Shaping a nanobody against an 8-oxo-dGTP diphosphatase

The target is an 8-oxo-dGTP diphosphatase from a Planctomycetales bacterium: MSEPTRIGIAVVEHHGRFLVGRRGTDASLAGKAEFPGGKALPTESPAEAARRECEEETGLPVRIAAAYPTHVEAYEHDTVELHFFACELTQPSDDPCPEPLPPFRWVTRAELAELDFPSGNRHLLRFLTAATQIRQATDSPS

The starting nanobody is: QVQLQESGGGLVQAGGSLRLSCAASGNVSSTGETGWYRQAPGKEREFVAAIVFGSETFYADSVKGRFTISRDNAKNTVYLQMNSLKPEDTAVYYCASEAPQYWGQGTQVTVSS

Here is the predicted structure of the unmutated complex.
Amino acid sequence: MSEPTRIGIAVVEHHGRFLVGRRGTDASLAGKAEFPGGKALPTESPAEAARRECEEETGLPVRIAAAYPTHVEAYEHDTVELHFFACELTQPSDDPCPEPLPPFRWVTRAELAELDFPSGNRHLLRFLTAATQIRQATDSPS
Amino acid sequence: QVQLQESGGGLVQAGGSLRLSCAASGNVSSTGETGWYRQAPGKEREFVAAIVFGSETFYADSVKGRFTISRDNAKNTVYLQMNSLKPEDTAVYYCASEAPQYWGQGTQVTVSS
Repeated sequence: MSEPTRIGIAVVEHHGRFLVGRRGTDASLAGKAEFPGGKALPTESPAEAARRECEEETGLPVRIAAAYPTHVEAYEHDTVELHFFACELTQPSDDPCPEPLPPFRWVTRAELAELDFPSGNRHLLRFLTAATQIRQATDSPS
Repeated sequence: QVQLQESGGGLVQAGGSLRLSCAASGNVSSTGETGWYRQAPGKEREFVAAIVFGSETFYADSVKGRFTISRDNAKNTVYLQMNSLKPEDTAVYYCASEAPQYWGQGTQVTVSS
């Protein structure tokens, strides 16, 4: 009966790096990596939530470039819709990695593959990181 | 820098087929992932399909079983074979690479009922 909780998630890429934070020491999911994001307000779309939450949490304004497939997680008393969006910085910086607010930081695609994200991110991370191992093996000077 | 050029769009009757092509040029050795996105009027651009370096593929649920993505490495070209087309597939289709760092200009696909 209850409406699902809609989460907007900003997957921000800049110069081959991704904007990632870490969840606090609260109960479940503590210490796991996360992309910027949060619950959509009743008056906004998940895309608007991803943009707003990204700027609020990281200090970096973004625009939505595309929607990735939505992932639905069913919990005992709640259904959560995870809406992932490819995002771009709206004002490119001369700095290849403009400084976000803590605890967010820029990680390489290789680092992204090693981070421990909540299970709801699994399919997206598989997609985002699948090319990294092959490309690094073929592109590296050695 | 990578440049992407889409081709193969057009007008087709419902139930028909089209094949889109995405030709890559420039520093193509930096493209480990290529995908297709689409944007219908008044909607956000959405993921359709992607092929990762080699042969692993990903599809949006709405196109599974109808669309097939493939790659010809000799031509640096990625194809999207679209079968059993529906009016709901009408959109501008964009090729994109590196999830997505590089975008093409788009090619219009119109499916008439």

Numbering runs sequentially along each chain, without an antibody scheme. Every structure and effect on binding described here comes from computation, not experiment.

The nanobody rests its framework residues Y37, R45, F47 and W103 against the target's strand at A65 to A67. Its CDR loops meet a target helix, where E33, A50 and F58 touch F127 and E56 forms a salt bridge with R126. Substitutions always refer to the binder, and each design is built from, and compared with, the best design so far.

In CDR2, F58 lies against the target's R126 and F127. In CDR3, E98 pairs with target R135 and hydrogen-bonds through its backbone to R109. Judge F58W + E98N: does predicted binding drop?

Result: No, it climbs, and both substitutions are carried forward. W58 reaches the target's Y68, P69, H123, L124 and F127, and hydrogen-bonds to H123. N98 keeps the backbone bond but loses the salt bridge. The larger ring probably fills this mostly hydrophobic patch better, though its contribution is not isolated.

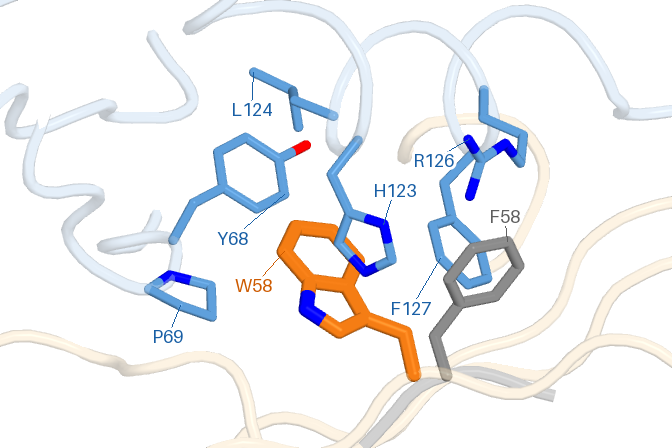
F58W beside target Y68, P69, H123, L124 and F127, with the old side chain gray, the new one orange and target residues blue. Here and below, any dashes link polar atoms that lie close in one sampled model; a bond that most other predictions lack is treated as absent in the text.

G32 in CDR1 grazes target A130 to T132, T57 has no steady partner, and A99 rests on target L128. Following G32V + T57I + A99K, how does the binder compare?

Result: It is predicted to bind far worse, with no reliable pose. A long, charged lysine may fit poorly beside L128, but any of these substitutions could be responsible.

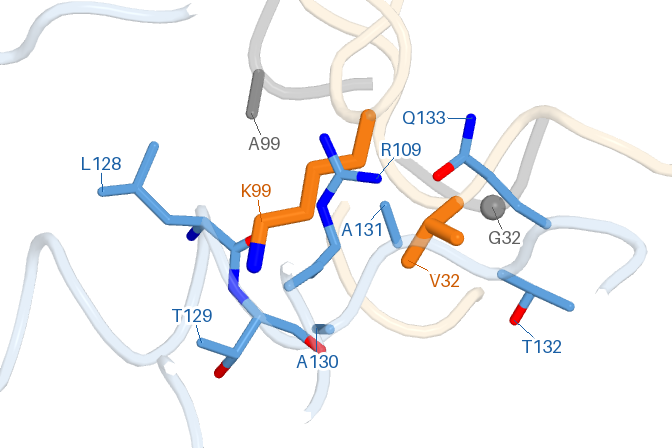
A99K and G32V overlaid on the earlier pose, near target R109, L128 and A130 to T132.

S30 brushes target T132 and I134, T31 makes no lasting contact, and E56 pairs with target R126. Is S30R + T31K + E56R likely to strengthen binding?

Result: No, it probably weakens it greatly, and the model finds no convincing placement. Putting arginine opposite arginine plausibly turns attraction into repulsion.

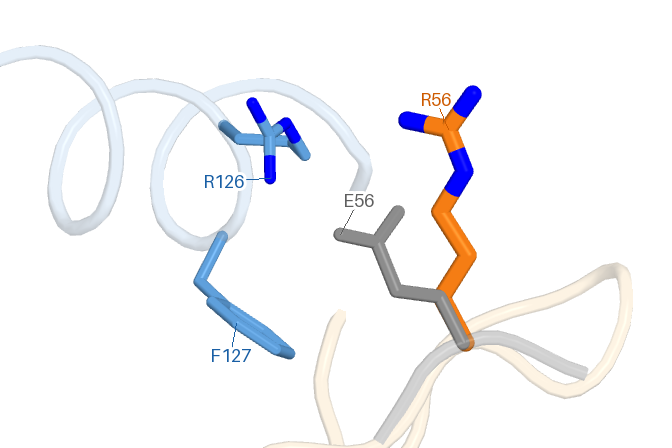
E56R overlaid on the earlier pose, beside target R126 and F127.

E33 now only skims target F127 and A131, while F53 has no stable contact. Does E33W + F53D outperform the best design so far?

Result: No, its predicted binding falls far short, and its position is uncertain. Tryptophan may crowd the space beside F127, although the new aspartate could also matter.

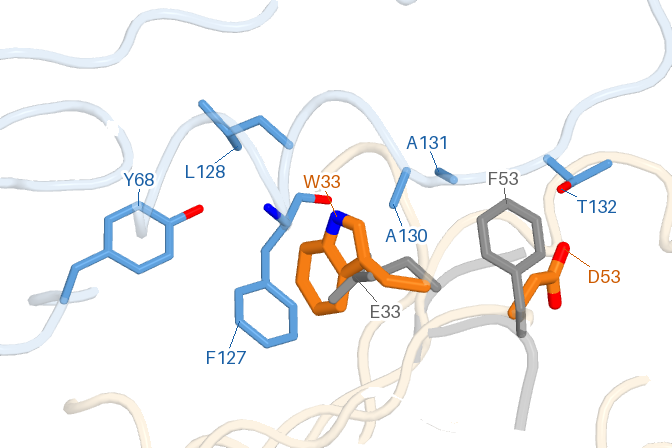
E33W and F53D overlaid on the earlier pose, near target F127, A130 and A131.

W58 covers the target patch around Y68 and L124, A99 touches target L128, and F53 is unengaged. If the binder carried F53T + W58F + A99V, would binding get stronger?

Result: No, it is predicted to weaken, and the pose shifts. T53 meets target I134 and V99 grazes R109, while F58 retreats to R126 and F127. Losing tryptophan's reach is a likely cause.

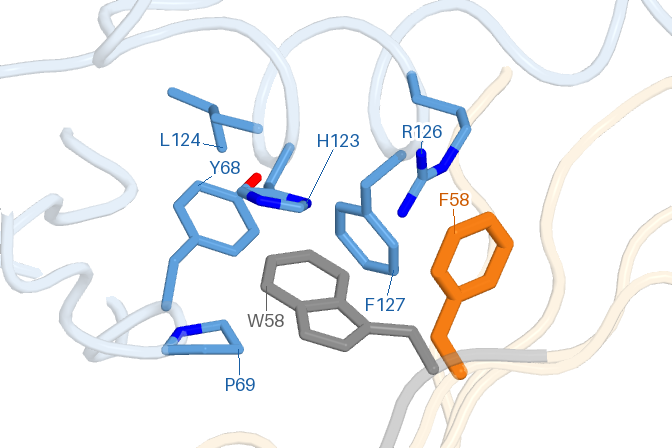
W58F among target Y68, P69, H123, L124, R126 and F127.

G32 sits lightly against target A130 to T132, F53 is free, and E56 holds target R126. Judge G32L + F53Y + E56L: does predicted binding drop?

Result: Yes, steeply, and no dependable pose emerges. Leucine cannot replace the salt bridge, and added bulk at position 32 may contribute.

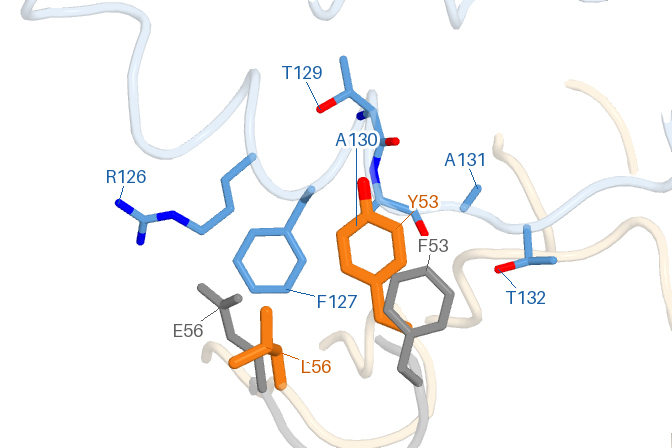
F53Y and E56L overlaid on the earlier pose, near target R126, F127 and A130.

Y102 in CDR3 has no regular partner, whereas E56 has target R126. Following E56L + Y102E, how does the binder compare?

Result: Its modelled binding is much worse, without a trustworthy pose. E56L recurs with a different companion, which strengthens the suspicion that the charge pair matters.

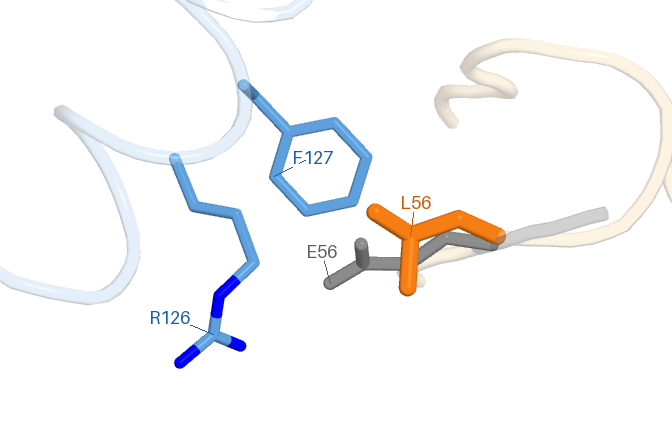
E56L overlaid on the earlier pose, next to target R126 and F127.

N98 bonds through its backbone to target R109, and G32 lies at the edge of target A130 to T132. Is G32V + N98S likely to strengthen binding?

Result: No, it probably weakens it sharply. The binder shifts, and neither new residue keeps a steady contact. Branched valine may distort CDR1, or serine may support CDR3 less well.

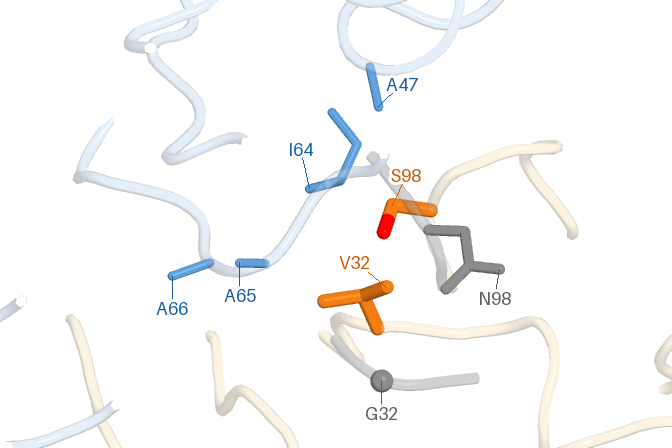
G32V and N98S, with the old binder overlaid on the new pose, near target A47 and I64 to A66.

Neither F53 nor T57 holds the target steadily, and G32 only brushes it. Does G32N + F53Y + T57W outperform the best design so far?

Result: No, they are predicted to perform alike, so these substitutions are not kept. Y53 settles against target A131 and I134, while N32 and W57 find no partner. Position 32 apparently can accept something other than glycine, and extra contact need not bring a gain.

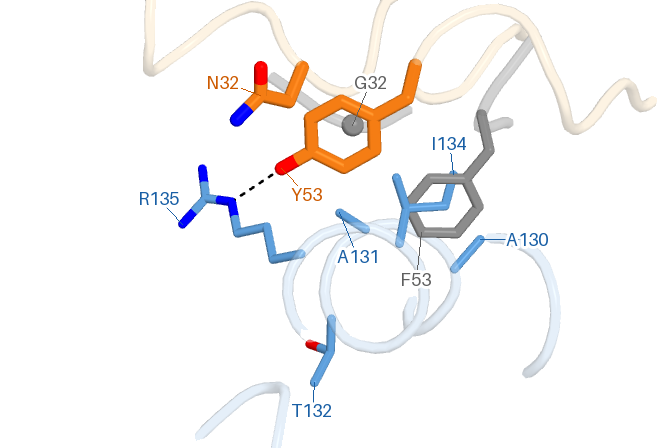
F53Y and G32N near target A130, A131, T132 and I134.

In CDR2, V52 leans on target A130 and E56 pairs with R126. If the binder carried V52F + E56N, would binding get stronger?

Result: No, it is expected to weaken considerably. F52 adds contact with target F127, but N56 lets go of R126 and the binder's F47 loses target Y68. Even a polar replacement seems unable to stand in for the negative charge, though the bulkier F52 may share the blame.

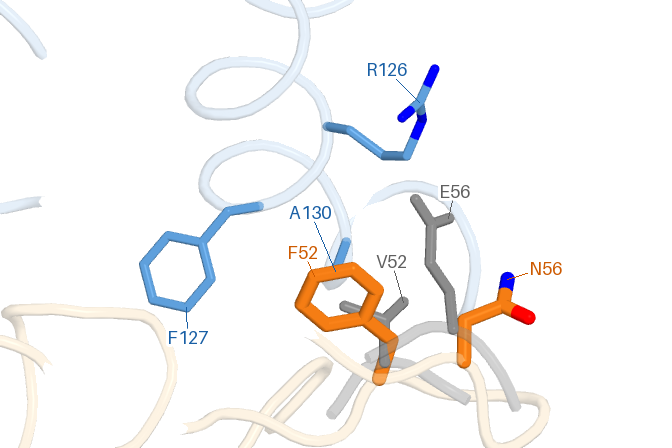
V52F and E56N beside target R126, F127 and A130.

E33 skims target F127 and A131, F53 remains unengaged, and A99 rests on target L128. Judge E33N + F53R + A99S: does predicted binding drop?

Result: No, it rises, and this becomes the best design so far. N33 packs against target F127 and A130 and hydrogen-bonds to the F127 backbone, while S99 bonds to target E13. R53 touches A130, though it approaches the like charge of R126. The new hydrogen bonds plausibly outweigh that repulsion.

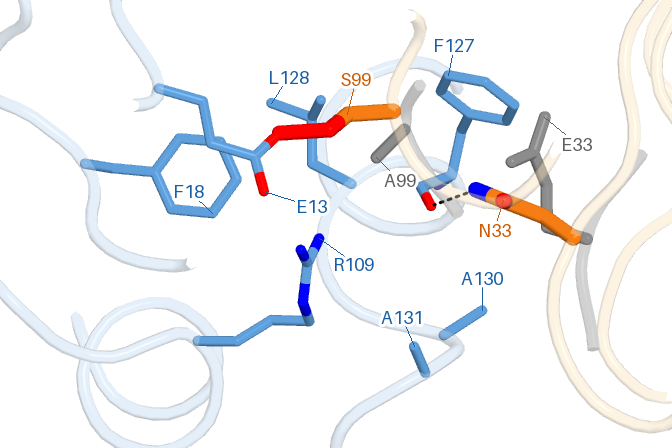
A99S and E33N with target E13, F127, L128 and A130.

E56 pairs with target R126, W58 spans the patch from Y68 to F127, and S99 bonds to E13. Following E56L + W58T + S99T, how does the binder compare?

Result: It is predicted to bind far worse, and cannot be placed with confidence. Removing the salt bridge and the large ring together probably strips CDR2 of its main anchors.

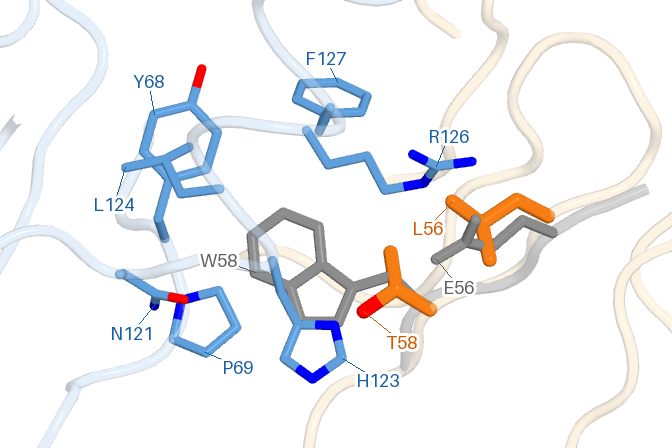
W58T and E56L overlaid on the earlier pose, near target Y68, P69, L124, R126 and F127.

A50 in CDR2 sits against target F127, while N27 in CDR1 has no steady contact. Is N27H + A50W likely to strengthen binding?

Result: No, it probably weakens it. H27 stays unengaged and the pose shifts. W50 takes target Y68, P69 and L124, the very residues W58 loses, so the tryptophans appear to compete for one patch.

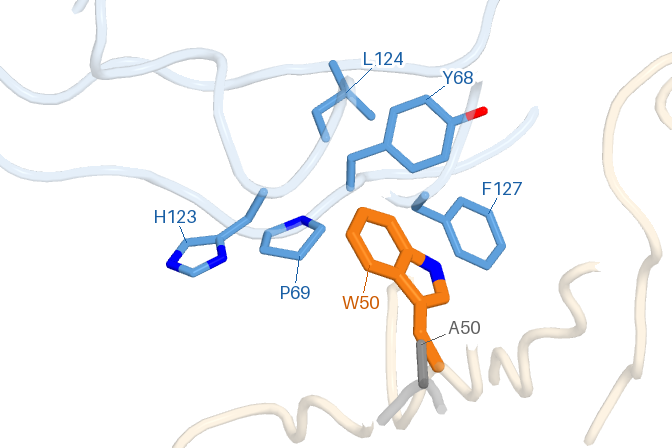
A50W against target Y68, P69, L124 and F127.

In CDR1, V28 has no stable partner, while N33 touches target A130 and bonds to the F127 backbone. Does V28I + N33A outperform the best design so far?

Result: Yes, it is predicted to, and both substitutions are kept. I28 reaches target Q133, and A33 still touches F127. The binder's N98 now bonds to the F127 backbone, and its T31 makes a backbone bond with target A131. Shrinking residue 33 may make room for N98, although V28I could also contribute.

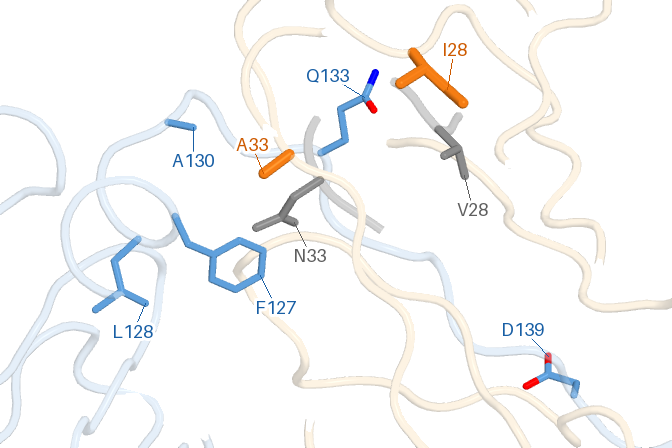
N33A and V28I near target F127, A130 and Q133.

V52 now touches target F127, S99 bonds to E13, and Q101 grazes E13 to H15 and E88. If the binder carried V52I + S99H + Q101E, would binding get stronger?

Result: No, it is predicted to weaken greatly, in a different pose. I52 meets target Y68, P69 and F127, H99 moves to A67 and F85, and E101 has no steady contact. Losing serine's bond and bringing a negative charge toward the target's glutamates are both plausible causes.

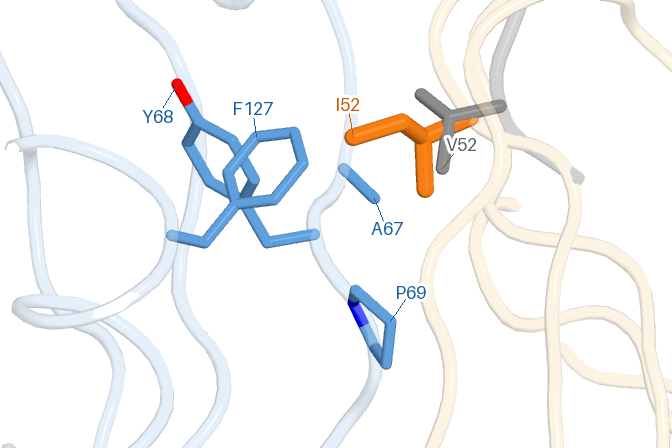
V52I, with the old binder overlaid on the new pose, near target A67, Y68, P69 and F127.

The best design overall carries V28I + E33A + F53R + F58W + E98N + A99S. It has a confidently modelled interface and is predicted to bind far better than the start.

Its sequence is: QVQLQESGGGLVQAGGSLRLSCAASGNISSTGATGWYRQAPGKEREFVAAIVRGSETWYADSVKGRFTISRDNAKNTVYLQMNSLKPEDTAVYYCASNSPQYWGQGTQVTVSS

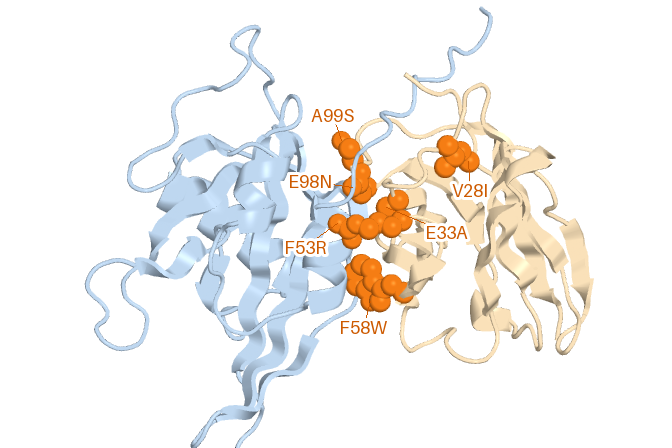
The whole final complex, with the target pale blue, the binder pale orange and side chains that differ from the start as orange spheres.

What does this target want? The predictions favor framework Y37, R45 and F47 against the target's A66 and A67, and a hydrophobic cluster around its F127: alanines at binder positions 33 and 50, valine at 52, and tryptophan at 58 reaching Y68, P69 and L124. They favor glutamate at 56 for target R126, asparagine at 98 for the backbone around the helix end (F127, L128 and A130), and a small hydrogen-bonding serine at 99 for E13. At the rim, I28 meets target Q133, and position 53 seems more permissive.

They disfavor losing the negative charge at 56, shrinking 58, enlarging 33, 50, 52 or 99, and placing valine or leucine at 32. Because substitutions always come in groups here, each preference is an inference.